Side-chain changes in a minibinder against an HTH cro/C1-type domain

A patch of small, mostly nonpolar side chains offers a binder little to grip, and charged groups around its edge are already well served by water. The problem at this site, on an HTH cro/C1-type domain-containing protein, is to cover the nonpolar surface while accommodating its polar border. The structures here are computed and every binding outcome is a prediction, with no experimental affinity data behind it.

Target sequence: MPIVVDIDVMLARRKMSVGELAERVGITPANLAVLKNGRAKAVRFTTLAALCEVLGCQPGDLLRWEPDERGAEARPGGPAAAEEAVEA

Starting minibinder, 70 residues: SNDAEMALLILEDLVKNEDPEYNSPEMIEDIREGVGKASKEELRKMRETAKKIKNPELRERLQRIIDAAQ

Here is the predicted structure of the unmutated complex.
Amino acid sequence: MPIVVDIDVMLARRKMSVGELAERVGITPANLAVLKNGRAKAVRFTTLAALCEVLGCQPGDLLRWEPDERGAEARPGGPAAAEEAVEA
Amino acid sequence: SNDAEMALLILEDLVKNEDPEYNSPEMIEDIREGVGKASKEELRKMRETAKKIKNPELRERLQRIIDAAQ
């Protein structure tokens, strides 16, 4: 269901902590966690660009669509969440 | 783990913030994710940090999440 920002591989490759990533990108740990766990309703292109710059990669290296959530009966992010517009 | 480290950082931010908009369902679930992947040492740190959260409802809710992961 969600789009996830898969940063773990790139963090390992760069030997970078999640705290350092959040600081260098200029976002809070809470916002980074929402992106990483597929709970974000939107992401700014400027944030995505900063992630790519800091991690040395392309957006396609980070973004993944995961249609199966495991424990999948949950529909909390279903059609109702989809009406949340791209905020920023 | 990265998830546990993020959860600890979120908890630390909650201690610093007096009345944050950080009480969202998404934030709670991200903390739960990190708690579920935390080592015993990481859980100990999370428990110590959560005690310092000033909002009592949020503090107690998060303490229950951390305690349930044992």

The binder starts with two helices against the target. From helix 1, Met6 lies against target Val18, Leu32, Ala33 and Lys36, while Leu9 and Ile10 cover target Pro29. Binder Asn2 hydrogen-bonds to target Asp8, and binder Asp3 forms a salt bridge with target Lys36. Helix 2 presents acidic residues to target Arg39, among them Asp30, which also hydrogen-bonds to target Asn37. Each trial mutates the parent, meaning the best binder so far, and is compared with it.

Trial 1. Of the two, the parent and the p.Met6Trp variant, the better predicted binder is the parent. Binder Met6 lays a flexible chain across target Val18, Leu32, Ala33 and Lys36. With tryptophan there, the complex has no reliable modelled arrangement, so new contacts cannot be assigned. A rigid double ring is plausibly too bulky for the space.

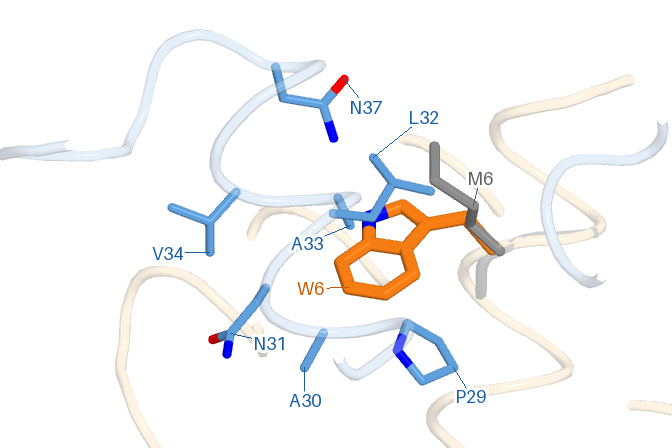
The p.Met6Trp variant is laid onto the parent's pose near target Pro29, Leu32, Ala33 and Val34, with the old side chain gray, the new one orange and target residues blue, as in all close-ups. Throughout, dashed lines are the polar contacts of just the one model drawn; only those that persist from model to model count as bonds in the text.

Trial 2. Swap in p.Met27Val and the binder is expected to bind much like the parent. On helix 2, Met27 has no consistent contact with the target, whereas valine meets target Ala30. This small nonpolar contact brings no evident advantage, and the parent stays.

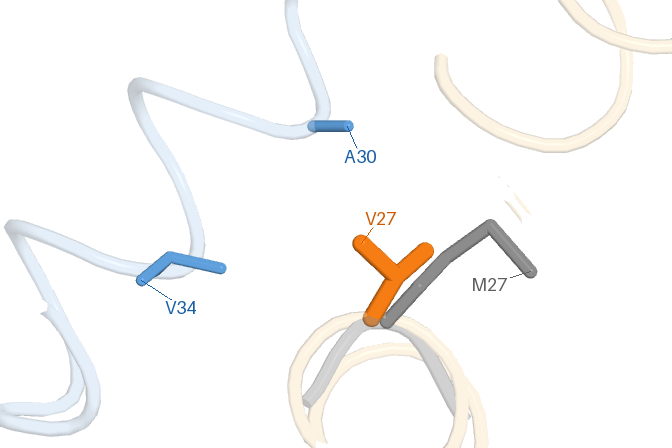
The p.Met27Val mutation is shown with target Ala30 and Val34.

Trial 3. By the model's reckoning, the p.Asp13Glu variant is a stronger binder than the parent. Asp13, on helix 1, only grazes target Pro29, while glutamate keeps the charge and adds a methylene that lets it rest against the ring. Elsewhere, binder Glu5 gains contact with target Ser17 and a hydrogen bond to the Val18 backbone, and binder Glu21 reaches target Ala30. Binder Ile10 loses target Pro29 and Ala30, and binder Glu29 loses target Arg39. The benefit may come from the longer reach, the resettled interface or both. Glu13 is carried forward.

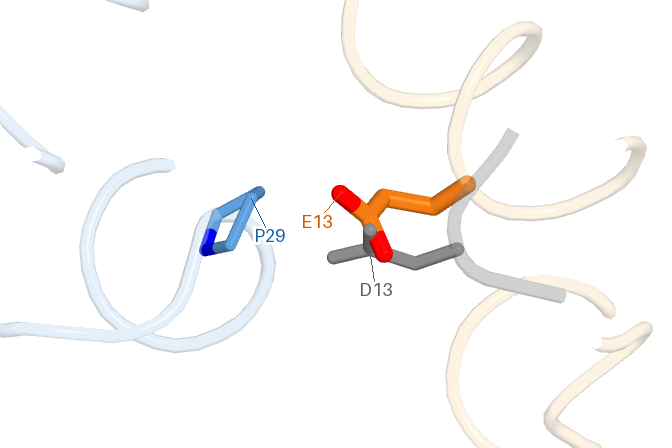
The p.Asp13Glu mutation is shown with target Pro29.

Trial 4. Following p.Asp19Asn, predicted binding to the target is reduced. This mutation removes a negative charge from a binder loop, where neither side chain engages the target steadily. Binder Ile10 regains target Pro29 and Ala30, and binder Asp30 meets target Ala33. However, the Glu5 hydrogen bond goes, along with the contacts of binder Met6 with target Pro29 and binder Glu21 with target Ala30. No direct contact explains the result, so the effect may be indirect. Asp19 stays.

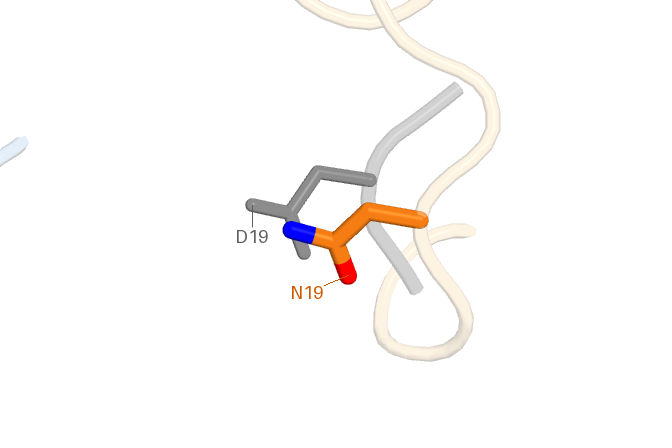
The p.Asp19Asn mutation is shown with the old binder laid onto the new pose and no target residue close enough to draw.

Trial 5. With p.Asp30Ala, the binder is predicted to hold the target more loosely. Binder Asp30 hydrogen-bonds to target Asn37 and forms a salt bridge with Arg39. Alanine can do neither and merely brushes target Ala33 and Asn37. On helix 1, Met6 and Glu13 also lose target Pro29, and Glu5 loses its backbone hydrogen bond. Giving up polar interactions with little in return probably accounts for the decline, and the parent is kept.

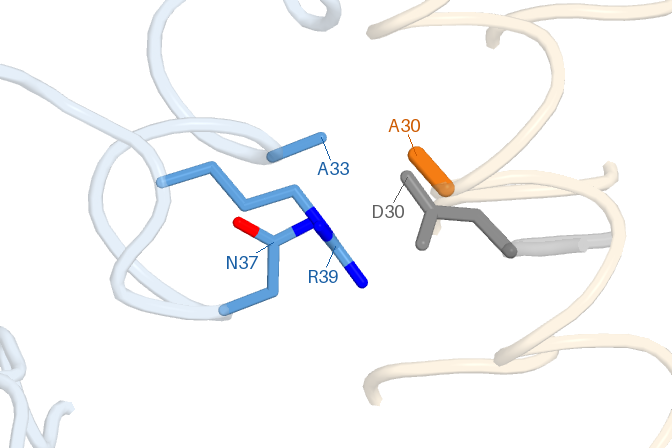
The p.Asp30Ala mutation is shown with target Ala33, Asn37 and Arg39.

Trial 6. Between the present parent and its p.Met27Val variant, the prediction favors the parent. In this background, which carries Glu13, binder Met27 lies against target Ala30 and Ala33, and the shorter valine scarcely reaches Ala30. Binder Ile10 and Asp30 gain the same contacts as in trial 4, but Glu5 loses target Ser17 and its hydrogen bond, and Met6 loses target Pro29. The mutation that was neutral in trial 2 now has a cost, perhaps because methionine has contacts to lose.

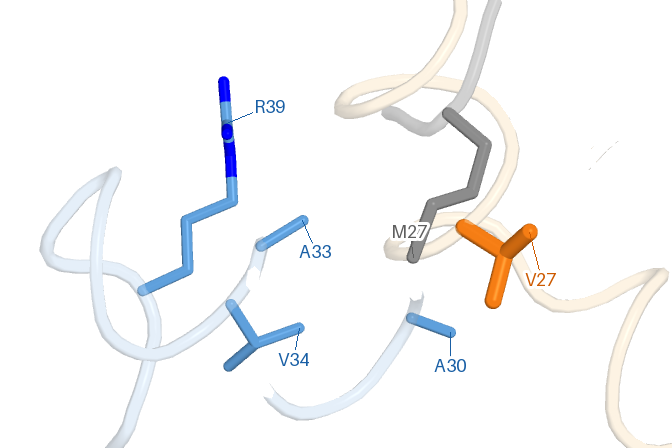
The p.Met27Val mutation is shown with target Ala30, Ala33, Val34 and Arg39.

Trial 7. Swap in p.Glu13Asp, p.Met27Leu and p.Asp30Val together and the binder ends up weaker in the prediction. In the parent, these positions touch target Pro29, Ala30 and Ala33, and supply polar bonds to Asn37 and Arg39. The variant cannot be placed on the target with any certainty. Undoing Glu13 and removing the Asp30 carboxylate are both plausible costs, given trials 3 and 5, but the blame cannot be divided. None of the three is kept.

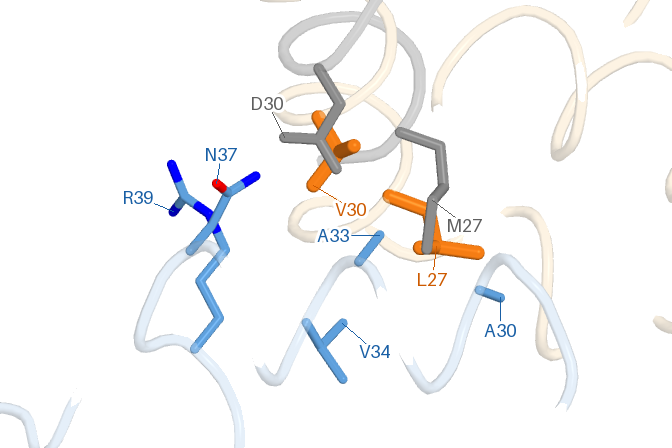
The p.Asp30Val and p.Met27Leu mutations are shown with target Ala30, Ala33, Val34, Asn37 and Arg39.

Trial 8. The variant combining p.Met6Leu, p.Met27Val and p.Asp30Ala is computed to be a stronger binder than the parent. Leu6 keeps methionine's contacts with target Val18, Pro29, Leu32 and Ala33 but leaves Lys36. Val27 touches only target Ala30, and the binder's new Ala30 trades the polar bonds of aspartate for contact with target Ala33. Binder Ile10 returns to target Pro29 and Ala30, and Glu29 to target Arg39, while Glu5 loses target Ser17 and its hydrogen bond, and Leu9 loses target Val18. Since the two helix 2 mutations each hurt this parent alone, a better fit of leucine is a reasonable inference, although the three may work jointly. All are carried forward.

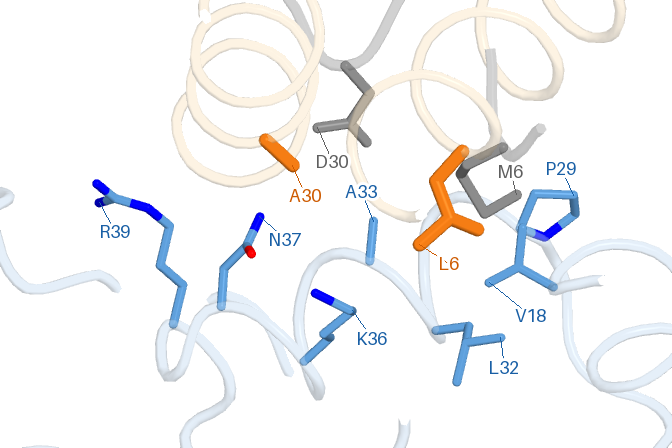
The p.Met6Leu and p.Asp30Ala mutations are shown with target Val18, Pro29, Leu32, Ala33, Lys36, Asn37 and Arg39.

Trial 9. Following p.Leu6Gly, p.Glu26Pro and p.Glu33Tyr, modelled binding is greatly reduced. In the parent, Leu6 covers the nonpolar patch, Glu26 lies against target Val34 and Arg39, and Glu33 hydrogen-bonds to target Asn37 and pairs with Arg39. No dependable pose emerges for the variant. Glycine removes a central side chain, proline can disturb a helix, and tyrosine cannot form the salt bridge, but their separate effects are unknown. The parent stays.

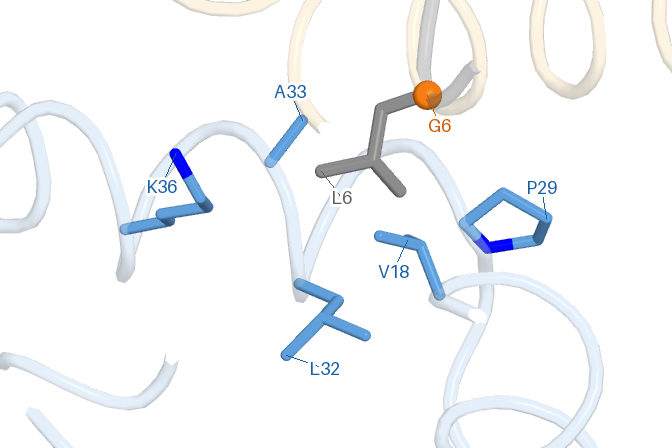
The p.Leu6Gly mutation is shown with target Val18, Pro29, Leu32, Ala33 and Lys36.

Trial 10. With p.Gln63Leu, the binder is expected to hold the target about as well as the parent does. Position 63 is on helix 4, and neither residue makes a lasting target contact. Added hydrophobicity presumably achieves little with no partner surface to cover. Gln63 is retained.

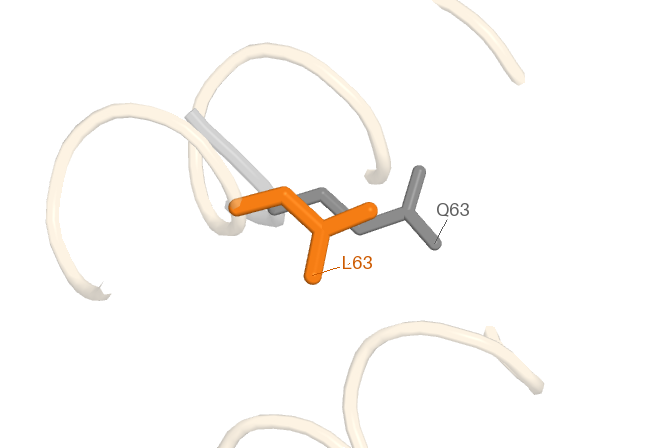
The p.Gln63Leu mutation is shown, with no target residue near enough to draw.

Trial 11. Of the parent and the p.Leu6Ile variant, the parent is again the better predicted binder. Isoleucine retains target Val18 and Ala33 and picks up Lys36, but loses Pro29 and Leu32. The two side chains are isomers, so shape is the likely cause: branching next to the backbone seems to cover this patch less well than branching one carbon farther out. Leu6 stays.

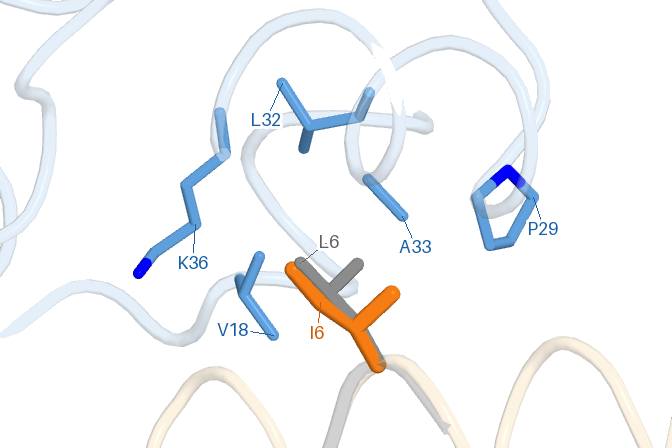
The p.Leu6Ile mutation is shown with target Val18, Pro29, Leu32, Ala33 and Lys36.

Trial 12. Swap in p.Leu6Phe and the binder ends up far weaker in the model. Where leucine nestles among target Val18, Pro29, Leu32 and Ala33, phenylalanine leaves the binder without a trustworthy placement. Together with tryptophan in trial 1, this suggests that the patch cannot accommodate a broad, rigid ring, however hydrophobic. The parent is kept.

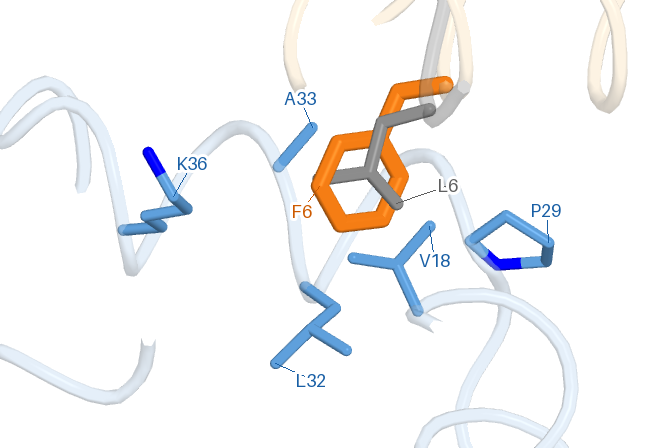
The p.Leu6Phe mutation is shown with target Val18, Pro29, Leu32, Ala33 and Lys36.

Trial 13. By the model's reckoning, the p.Glu33Lys variant binds more strongly than the parent. Binder Glu33 lies against target Asn37, hydrogen-bonds to it and forms a salt bridge with Arg39. Lysine keeps a hydrogen bond to Asn37, but gives up the salt bridge and brings a positive charge near target Lys36. Binder Ala30 also loses target Ala33. These contacts do not explain the gain, though they suggest that this exposed salt bridge is dispensable. Lys33 is carried forward.

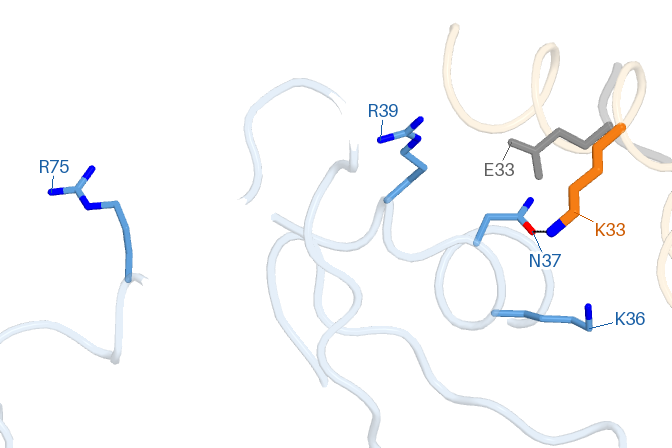
The p.Glu33Lys mutation is shown with target Lys36, Asn37, Arg39 and Arg75.

Trial 14. Following p.Leu6Met, computed binding is reduced. Methionine keeps target Val18, Leu32 and Ala33 but exchanges Pro29 for Lys36, while binder Leu9 gains target Val18. This reversal isolates one mutation from trial 8 and supports a real contribution from leucine in the model. Methionine did reach Pro29 in an earlier parent, so leucine's advantage may lie in a compact shape with less flexibility to give up on binding. Leu6 stays.

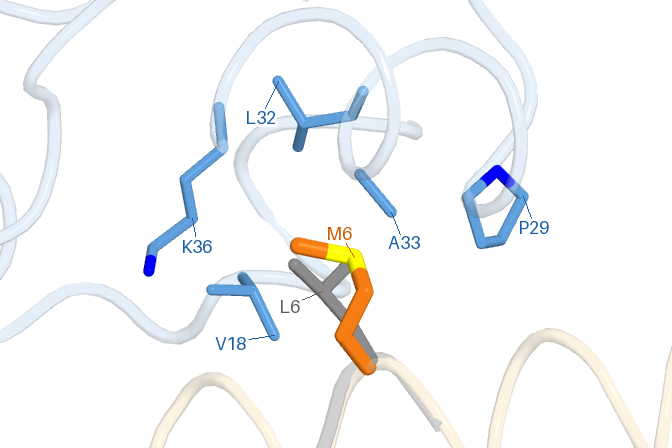
The p.Leu6Met mutation is shown with target Val18, Pro29, Leu32, Ala33 and Lys36.

Trial 15. With p.Arg64Lys, predicted binding stays about level with the parent. The exchange conserves a positive charge on helix 4, where neither side chain has a regular partner on the target. Binder Glu13 regains contact with target Pro29, without evident benefit. Arg64 is retained.

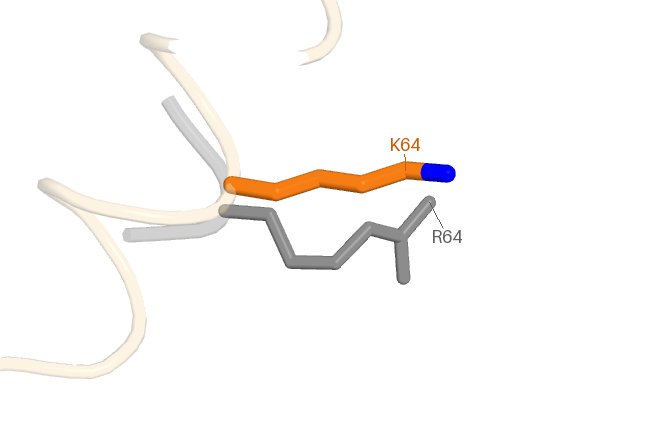
The p.Arg64Lys mutation is shown, with no target residue within drawing range.

Trial 16. Of the two, the parent and the p.Leu9Asp variant, the parent is by far the better predicted binder. Both side chains at this helix 1 position touch target Pro29, so the difference is probably chemical. Leucine covers the ring with hydrocarbon, whereas aspartate must shed water from its charge against a surface that offers no hydrogen bond donor. Aspartate also favors helices less. Leu9 stays.

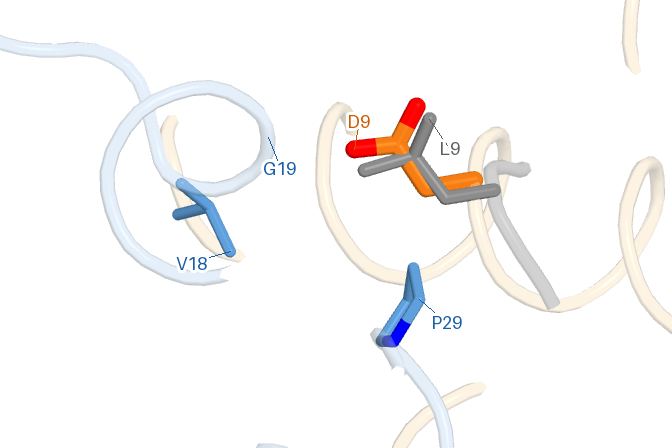
The p.Leu9Asp mutation is shown with target Val18, Gly19 and Pro29.

Trial 17. Swap in p.Asn2Ile, p.Leu9Trp and p.Ile10Met and the binder is predicted to be much weaker. Ile2 touches target Asp8, Leu11, Val18 and Lys36, but cannot make asparagine's hydrogen bond to Asp8. Trp9 extends beyond target Pro29 to Gly19 and Ala22, and Met10 adds target Ala33 to Pro29 and Ala30. Meanwhile, binder Leu6 loses target Leu32. The wider coverage may unseat helix 1, or the lost hydrogen bond may matter, and no single mutation can be blamed. The parent is kept.

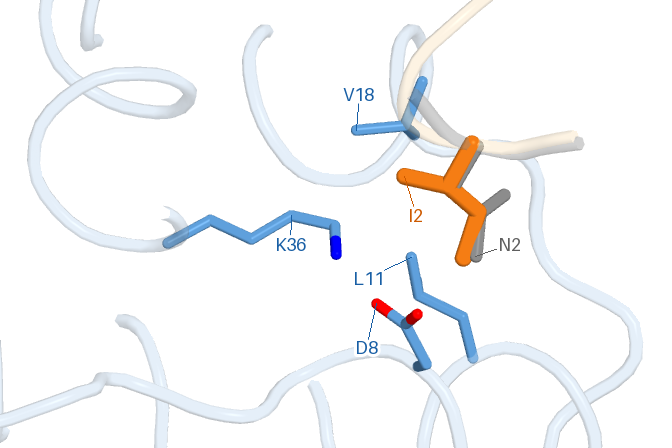
The p.Asn2Ile mutation is shown with target Asp8, Leu11, Val18 and Lys36.

Trial 18. By the model's reckoning, the p.Glu5Met variant is about as good a binder as the parent. Both side chains lie against target Val18 from helix 1. That contact apparently needs no negative charge and is served equally by either slender, flexible chain. Glu5 is retained.

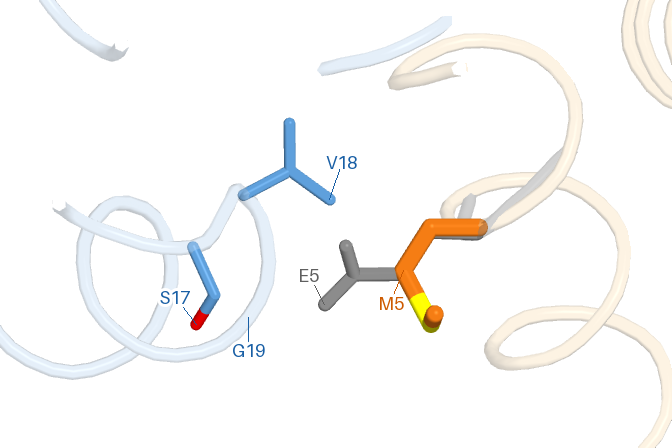
The p.Glu5Met mutation is shown with target Ser17, Val18 and Gly19.

Trial 19. Following p.Glu5Trp, expected binding is reduced. Tryptophan touches target Val18, as glutamate does, and finds no additional partner. The contacts do not account for the loss, though a bulky ring may settle less easily here than glutamate or methionine. Glu5 stays.

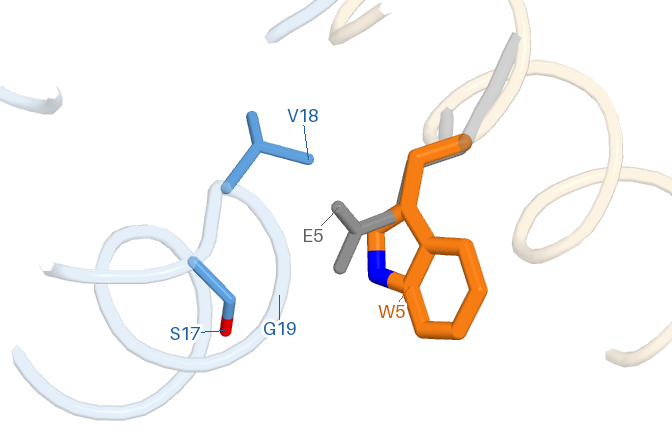
The p.Glu5Trp mutation is shown with target Ser17, Val18 and Gly19.

The best design overall is the one from trial 13, carrying p.Met6Leu, p.Asp13Glu, p.Met27Val, p.Asp30Ala and p.Glu33Lys. It is predicted to bind far better than the starting design, and its interface is modelled with confidence.

Final sequence: SNDAELALLILEELVKNEDPEYNSPEVIEAIRKGVGKASKEELRKMRETAKKIKNPELRERLQRIIDAAQ

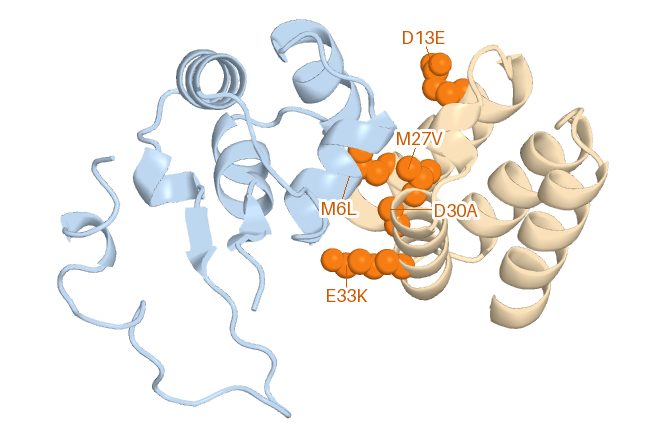
The whole final complex is shown with the target pale blue, the binder pale orange and side chains that differ from the start as orange spheres.

Against this target, the predictions favor well-fitted aliphatic side chains on binder helix 1. Position 6 prefers leucine, which spans target Val18, Pro29, Leu32 and Ala33, over methionine, isoleucine or an aromatic ring. Position 9 favors leucine over a charged aspartate against target Pro29, with Ile10 alongside covering target Pro29 and Ala30. Position 5 accepts glutamate or methionine beside target Val18. Glutamate is preferred to aspartate at 13, although its Pro29 contact does not persist in the final model. Binder Asn2 and Asp3 keep their polar links to target Asp8 and Lys36, and binder Tyr22 rests on target Ala30, though none of these three is tested alone.

On helix 2, the predicted preferences depend on context. Glu26 lies against target Val34 and Arg39, and lysine at 33, hydrogen-bonded to target Asn37, is favored over glutamate. Binder Val27 and Ala30 belong to an improvement only in combination with Leu6, so neither is a general recommendation. The predictions argue against aromatic bulk at 5 and 6, aspartate at 9, asparagine at 19 and enlarging helix 1 side chains merely to touch more surface, and they show no gain from the mutations tried on helix 4.